Engineer: The target is a RelE/ParE family toxin from a type II toxin-antitoxin system in Duganella, possibly just one domain of it: MSNPSGTSAKCTIRWSSPAEAAMRKTLDHIFLQDPFAAAMVKKRLTAALDVISLQPNIGTPARTKSPRRFPIPKTGHVIEYRFAGNQVVITRWARHAQVRKL

The starting binder is a nanobody, numbered sequentially along its chain: QVQLQESGGGLVQAGGSLRLSCAASGSTDLIFIMGWYRQAPGKEREFVAGIRWLGDTKYADSVKGRFTISRDNDTVYLQMNSLKPEDTAVYYCAALGASENRRSARRYYWGQGTQVTVSS

Structure prediction before any mutation:
């Protein structure tokens, strides 16, 4: 049951198996080469998930309105997620797309 | 700085159980792995169990099936079942993470240790 009306309600965050595996592979790779960078990615991911849990509509919807995309600041990565009720499911962990050439 | 505080050690008979706790405080965002090492008299410190901040666990062969590591936020637990006299040691909480002083360096952070004594 979410928080009362007029206060922030936290959604439950879950990870699909593929998204969790991709994220884990990225963090393991970074930690071997630059442990401080890995710690910072961990911190920023945690902050991003906290924001999404409080405001699940914040991510940019796709043309079909799902999944939503949320770039994780200063990490070069984006998460995609679906939101229904009080549950958020992270469906993809990906490198942030480079600027598209037009 | 990261600080680690252990608790839960003591004296127990063989076959018994103990649960160790380790609370991390300070710059805990630097921590990537937490775990336990132990050192018996006259022996080198050896790895017991570790857990990544996302839940992956590893165990030394000598404790698999008897010990379980778990984590709740910045607190790590070691449930030790079916204890044997050879488990007698000082158990140290350890954290592996980034160094505050050197960006590319990994650093271990250590607790002060808690004694576990398993009597026959």
């Amino acid at each position: 049951m979410s928080n009362p009306s007029g206060t922030s309600a936290k959604c439950t965050i879950r990870w699909s198996s593929p998204a969790e595996a991709a994220m884990r592979k990225t963090l393991d790779h970074i930690f071997l080469q630059d442990p401080f960078a890995a710690a910072m990615v961990k911190k920023r991911l945690t902050a991003a998930l906290d924001v999404i849990s409080l405001q699940p509509n914040i991510g940019t919807p796709a043309r079909t309105k799902s999944p939503r995309r949320f770039p994780i600041p200063k990490t070069g990565h984006v998460i995609e997620y679906r939101f229904a009720g009080n549950q958020v499911v992270i469906t993809r962990w990906a490198r942030h797309a480079q600027v598209r050439k037009l | 700085q990261v600080q680690l505080q252990e608790s839960g050690g003591g004296l127990v008979q063989a076959g018994g159980s103990l649960r160790l706790s380790c609370a991390a405080s300070g710059s805990t965002d630097l921590i990537f792995i937490m775990g336990w090492y132990r050192q018996a008299p006259g022996k080198e410190r050896e790895f017991v169990a570790g857990i990544r901040w996302l839940g992956d666990t590893k165990y030394a062969d000598s404790v698999k099936g008897r010990f379980t590591i778990s984590r709740d936020n910045d607190t790590v637990y070691l449930q030790m079942n079916s204890l044997k006299p050879e488990d007698t040691a000082v158990y140290y909480c350890a954290a592996l993470g980034a160094s505050e002083n050197r960006r590319s360096a990994r650093r271990y952070y250590w607790g002060q240790g808690t004694q576990v004594t398993v009597s026959s």

How does it sit?

Analyst: It lies against a helical part of the target. In CDR1, Phe32 rests on the target's Leu27, Phe31 and Ala38, and Ile31 makes a backbone hydrogen bond to the target's Lys42. In CDR2, Trp53 lies against the target's Leu27 and Lys42, while Arg52 and Asp56 form salt bridges to its Asp28 and Arg24. CDR3 meets the target's Pro35 through Ala98 and Arg106. The structures are computed, not measured, and so is each effect, which reflects how a prediction model rates the interface.

Engineer: What does replacing the binder's leucine 30 to glycine, with arginine 103 to tyrosine, do?

Analyst: The pair scores below the start. Leu30 rests on the target's Phe36, Arg103 has no consistent contact, and the variant cannot be placed reliably. Losing the leucine's hydrophobic contact may matter, but the two replacements cannot be separated.

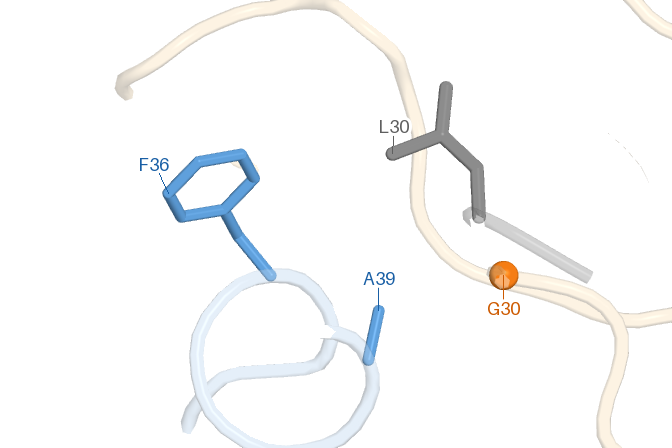
Leucine 30 to glycine near the target's Phe36 and Ala39, with the old side chain gray, the new one orange and target residues blue. Throughout, dashed lines are the polar contacts of just the one model drawn; only those that persist from model to model count as bonds in the text.

Engineer: And leucine 54 to valine, in CDR2?

Analyst: Predicted affinity increases, making this the best design so far. Leu54 touches the target's Met23 and Arg24, whereas Val54 keeps only Arg24. The framework's Arg71 also comes near the target's like-charged Lys42. A shorter side chain may seat the loop more easily, but the contacts do not explain the gain.

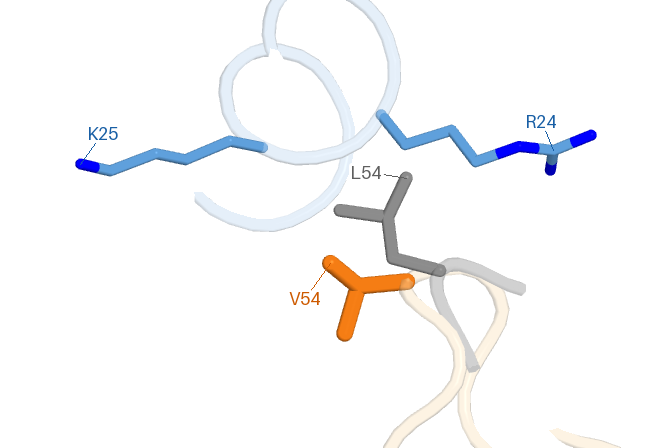
Leucine 54 to valine beside the target's Arg24 and Lys25, with the old binder laid onto the new pose.

Engineer: With Val54 in place, what about alanine 98 to valine?

Analyst: That is strongly disfavored by the calculation. Ala98 sits against the target's Pro35, and with valine the pose becomes uncertain. The space may be too tight for a branched side chain.

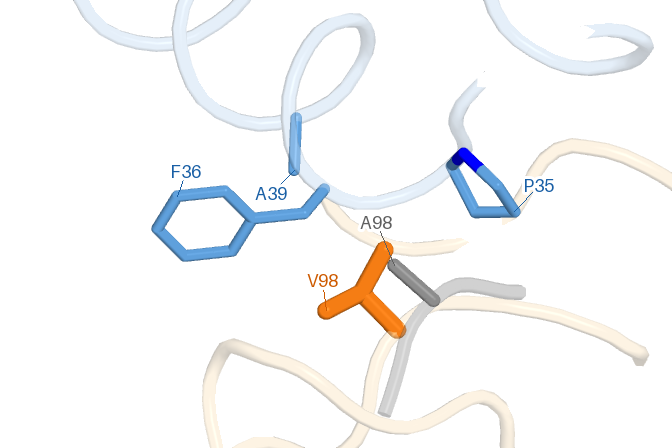
Alanine 98 to valine near the target's Pro35, Phe36 and Ala39.

Engineer: Arginine 103 to histidine, in CDR3?

Analyst: It scores about level with the best design so far and is not kept. Neither side chain holds a contact with the target, which fits the lack of effect.

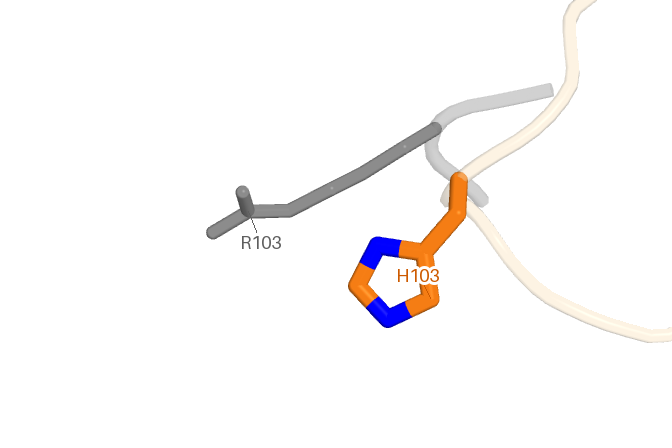
Arginine 103 to histidine, with no target residue close enough to draw.

Engineer: How about aspartate 29 to glutamate with phenylalanine 32 to valine?

Analyst: This variant is predicted to bind more weakly. The binder's Asp29 lies against the target's Lys43, and its Phe32 spans the target's Leu27, Phe31, Ala38, Ala39 and Lys42. No dependable pose remains. Valine probably covers less of that patch, though glutamate may share the blame.

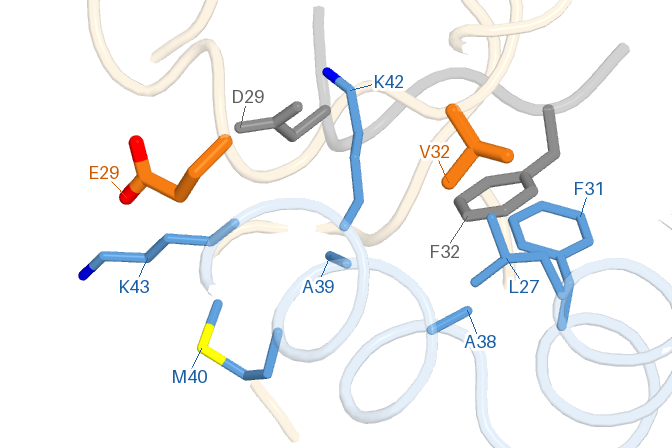
Aspartate 29 to glutamate and phenylalanine 32 to valine, near the target's Phe31, Ala38, Lys42 and Lys43.

Engineer: And phenylalanine 32 to valine with glycine 97 to alanine?

Analyst: It scores far below the best design so far, again without a trustworthy pose. Gly97 only grazes the target's Phe31, so an added methyl could crowd it. Both losing pairs remove the binder's Phe32 ring, which is suggestive, but neither isolates it.

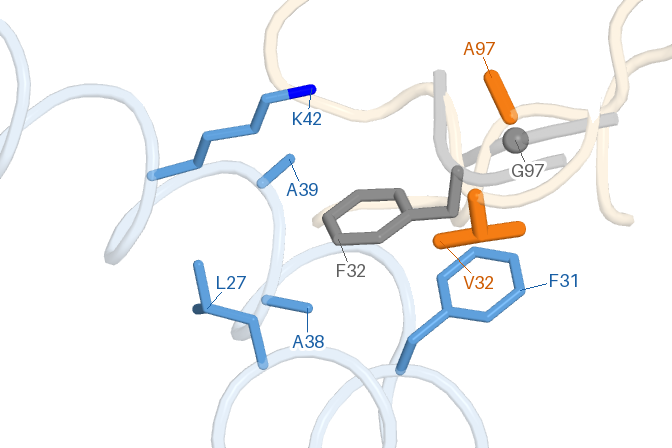
Phenylalanine 32 to valine and glycine 97 to alanine, laid onto the earlier pose near the target's Leu27, Phe31 and Ala38.

Engineer: What happens with tryptophan 53 to arginine?

Analyst: Predicted affinity decreases sharply. Trp53 lies across the target's Met23, Arg24, Leu27 and Lys42, with a backbone hydrogen bond to Arg24. The arginine variant has no clear placement. It likely suffers from trading a broad ring for a positive charge among positive neighbors.

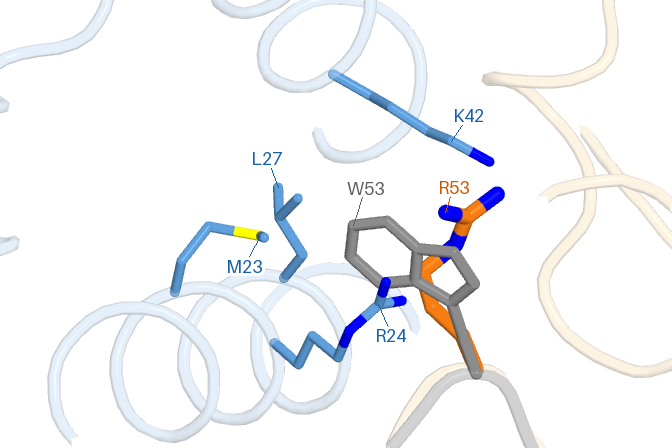
Tryptophan 53 to arginine, laid onto the earlier pose near the target's Met23, Arg24, Leu27 and Lys42.

Engineer: Phenylalanine 32 to glutamate?

Analyst: That makes a much poorer predicted binder, with an unresolved pose. The ring covers a largely nonpolar patch around the target's Leu27, Phe31 and Ala38. Burying a carboxylate there is probably costly, even with the target's Lys42 nearby.

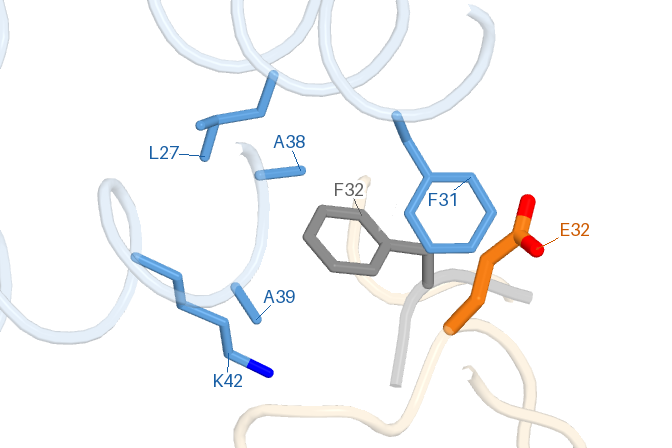
Phenylalanine 32 to glutamate among the target's Leu27, Phe31, Ala38, Ala39 and Lys42.

Engineer: Isoleucine 33 to leucine, together with arginine 106 to asparagine?

Analyst: The calculation heavily disfavors the pair. Ile33 has no regular contact, while Arg106 leans on the target's Phe31 and Pro35. The variant's placement is uncertain. Asparagine may lack the reach, or leucine may disturb CDR1.

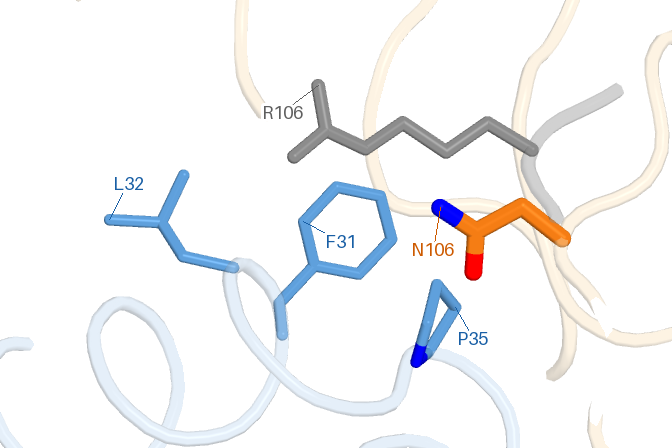
Arginine 106 to asparagine near the target's Phe31, Leu32 and Pro35.

Engineer: What about leucine 96 to phenylalanine?

Analyst: Predicted affinity is essentially unchanged, so Leu96 stays. The ring settles against the target's Phe31, which leucine only brushes. The binder's Arg106 gains a hydrogen bond to the backbone of the target's Leu32, and its Arg71 leaves the target's Lys42. These apparent improvements bring no clear benefit.

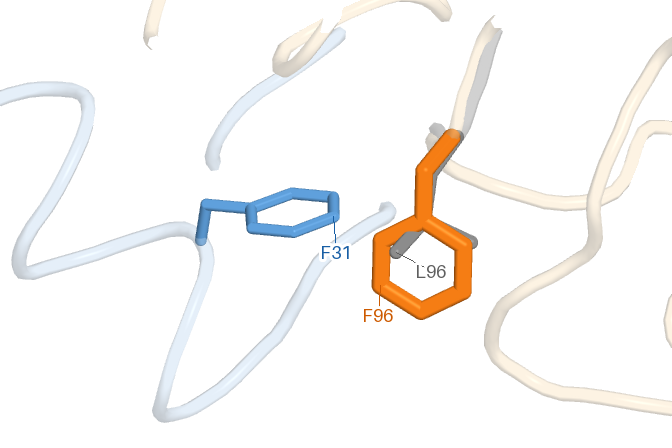
Leucine 96 to phenylalanine beside the target's Phe31.

Engineer: And alanine 98 to glycine?

Analyst: It is predicted to bind far more weakly. The methyl that meets the target's Pro35 is gone, and no reliable pose emerges. Glycine may both leave a gap and loosen CDR3.

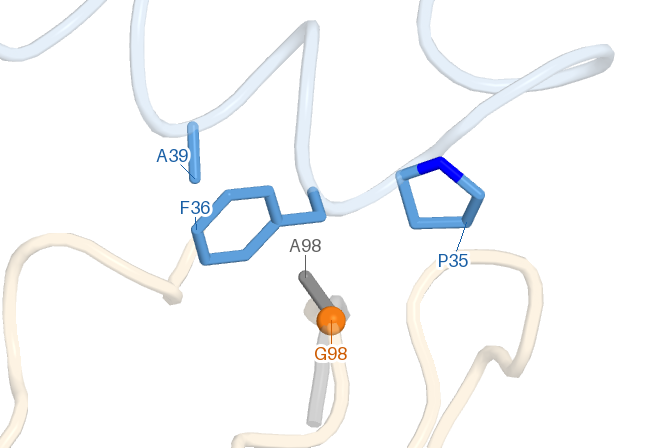
Alanine 98 to glycine near the target's Pro35, Phe36 and Ala39.

Engineer: Aspartate 29 to tryptophan, in CDR1?

Analyst: This scores above the Val54 design and becomes the best design so far. Where Asp29 touches the target's Lys43, Trp29 lies along its Lys42 and makes a backbone hydrogen bond to it. The binder's Ile33 picks up the target's Phe31 as Arg106 lets go of it. A ring against lysine's carbon chain plausibly offers more than the acid does.

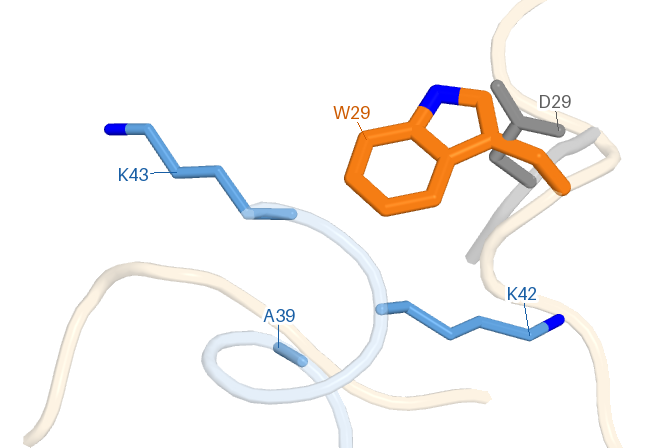
Aspartate 29 to tryptophan near the target's Ala39, Lys42 and Lys43, with the old binder laid onto the new pose.

Engineer: Carrying Trp29 and Val54, what does serine 99 to threonine do?

Analyst: It is about as good a predicted binder, and is not adopted. Ser99 skims the target's Pro35, Phe36 and Ala39, and threonine skims the latter two. The binder's Arg71 nears the target's like-charged Arg24. Such light contact seems to leave room for a methyl.

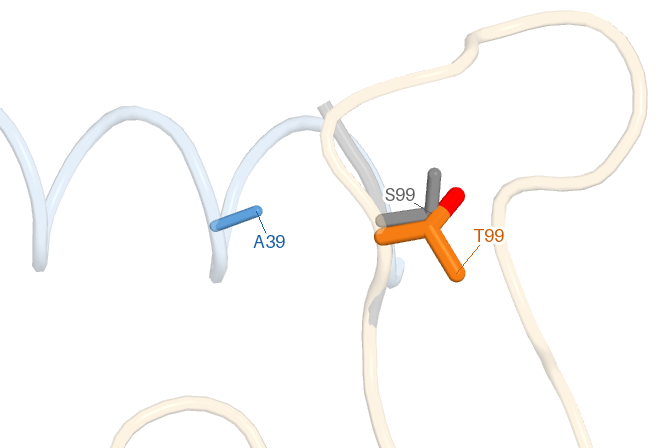
Serine 99 to threonine beside the target's Ala39.

Engineer: Phenylalanine 32 to leucine?

Analyst: Predicted affinity decreases. Leucine keeps the target's Asp28 and Phe31 but loses its Leu27, Ala38 and Lys42. The binder's Ile33 and Trp53 also lose contacts, while its Glu100 and Arg106 gain some. Being hydrophobic appears insufficient without the ring's breadth.

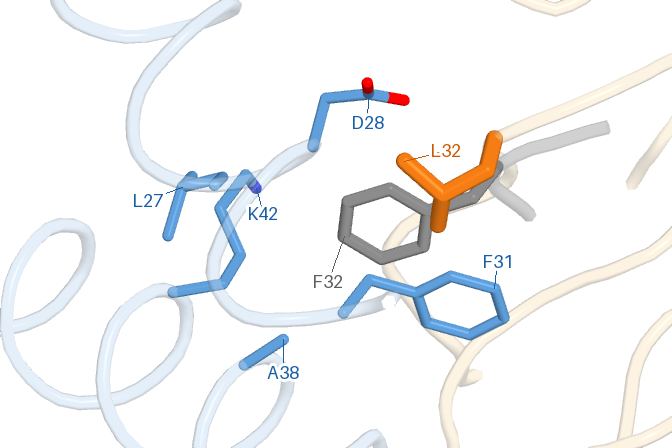
Phenylalanine 32 to leucine among the target's Leu27, Asp28, Phe31, Ala38 and Lys42.

Engineer: Alanine 98 to leucine?

Analyst: The variant scores far below the best design so far. Ala98 here meets the target's Phe31, Pro35 and Ala39. Leucine leaves Pro35 and reaches Ala38 and Lys42 as the binder shifts. The binder's Phe32, Ile33 and Trp53 each give up a contact, suggesting that the bulk displaces them.

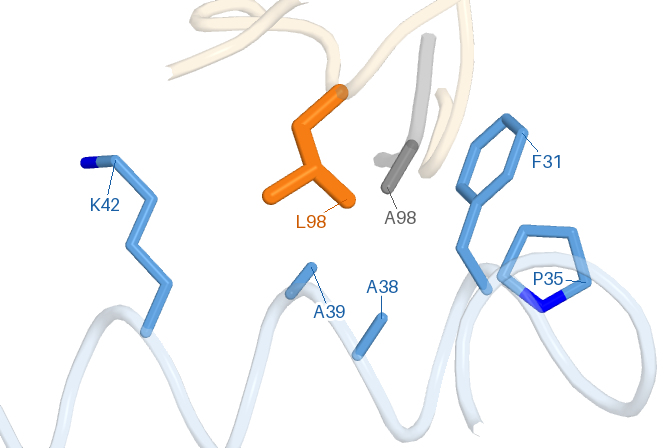
Alanine 98 to leucine near the target's Phe31, Pro35, Ala38, Ala39 and Lys42.

Engineer: What about arginine 103 to histidine with tyrosine 108 to arginine?

Analyst: The pair is predicted to bind more tightly and is now the best design so far. Neither position holds a target contact before or after. Elsewhere, Trp29 gains the target's Met40, and Arg106 takes over from Ile33 on the target's Phe31. His103 alone is neutral in an earlier design, hinting at Arg108 or the combination, but the contacts give no direct explanation.

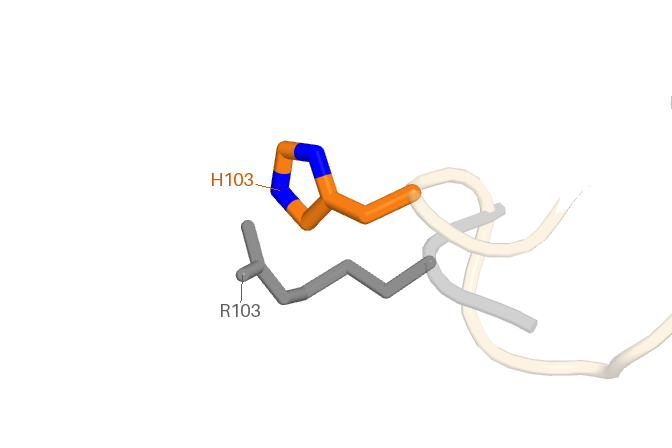
Arginine 103 to histidine, with no target residue near enough to show.

Engineer: On that design, phenylalanine 32 to aspartate?

Analyst: The calculation strongly disfavors it. Aspartate loses the target's Phe31, Ala38 and Ala39 and only grazes its Lys42. Despite new contacts elsewhere, Trp29 comes off the target's Lys42 and Trp53 off its Arg24. As with glutamate, an acid seems ill suited to this nonpolar patch.

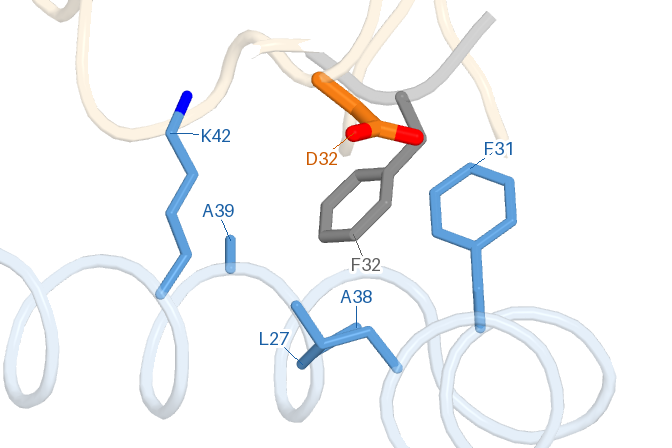
Phenylalanine 32 to aspartate among the target's Leu27, Phe31, Ala38, Ala39 and Lys42.

Engineer: Arginine 102 to glycine?

Analyst: Predicted affinity hardly moves, and Arg102 stays. It rests on the target's Phe36, which glycine scarcely reaches, so that contact appears dispensable.

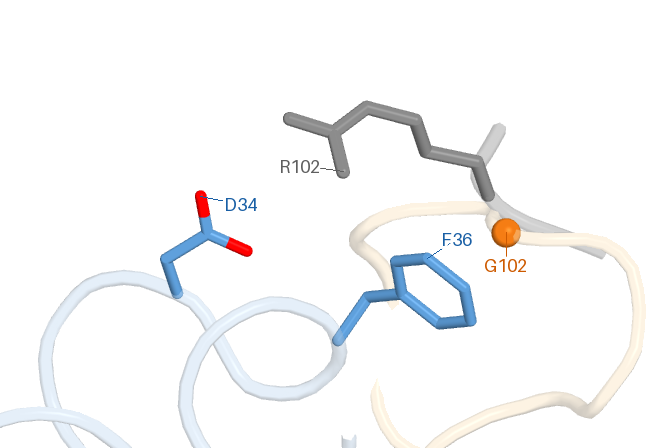
Arginine 102 to glycine near the target's Asp34 and Phe36.

Engineer: And alanine 98 to isoleucine?

Analyst: That is a far poorer predicted binder. Isoleucine keeps the target's Pro35 and adds its Phe36, but the pose moves. Trp29 loses the target's Lys42, Trp53 loses its Arg24, and the binder's Arg52 approaches that like-charged arginine. Extra bulk again seems to unseat the other loops.

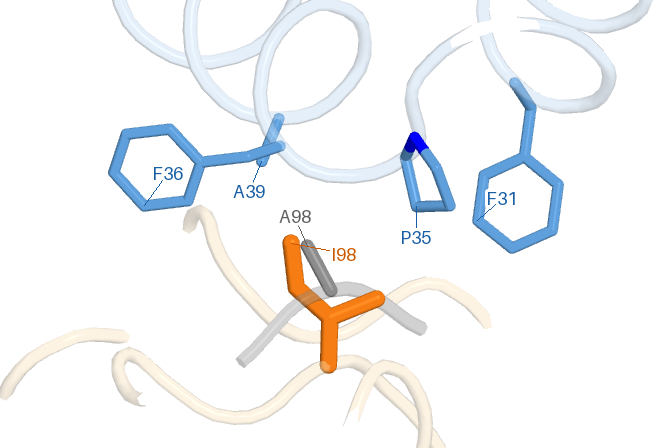
Alanine 98 to isoleucine near the target's Phe31, Pro35, Phe36 and Ala39.

Engineer: Which design comes out best overall?

Analyst: The one with Trp29, Val54, His103 and Arg108. It scores far above the start and has a confidently predicted interface: QVQLQESGGGLVQAGGSLRLSCAASGSTWLIFIMGWYRQAPGKEREFVAGIRWVGDTKYADSVKGRFTISRDNDTVYLQMNSLKPEDTAVYYCAALGASENRHSARRRYWGQGTQVTVSS

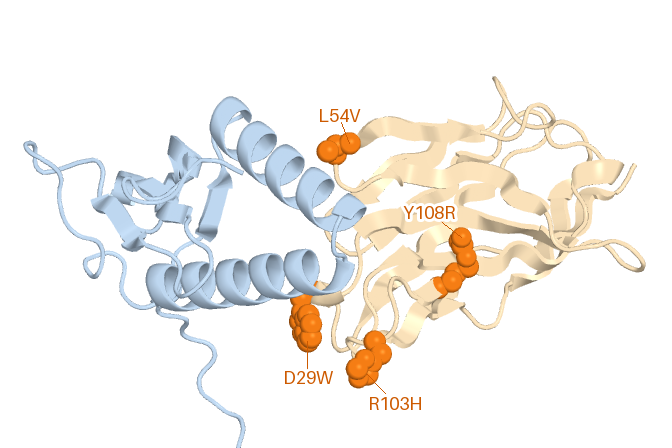
The final complex, with the target pale blue, the binder pale orange and side chains that differ from the start as orange spheres.

Engineer: So what does this target want from a binder?

Analyst: The predictions favor broad aromatic side chains against its helices: Phe32 on the target's Phe31, Ala38 and Ala39, Trp53 across its Met23, Arg24 and Leu27, and Trp29 along its Ala39, Met40 and Lys43. All of these rings also meet the target's Lys42. Binder position 98 suits alanine against the target's Pro35, and position 54 does better with valine than leucine. Arg52's salt bridge to the target's Asp28, Ile31's backbone bond to its Lys42 and Arg106's contact with its Phe31 and Pro35 persist, though none is tested alone. Binder positions 96, 99, 102 and 103 tolerate the single replacements tried. The predictions argue against acids or smaller side chains at 32, arginine at 53, and anything larger or smaller than alanine at 98.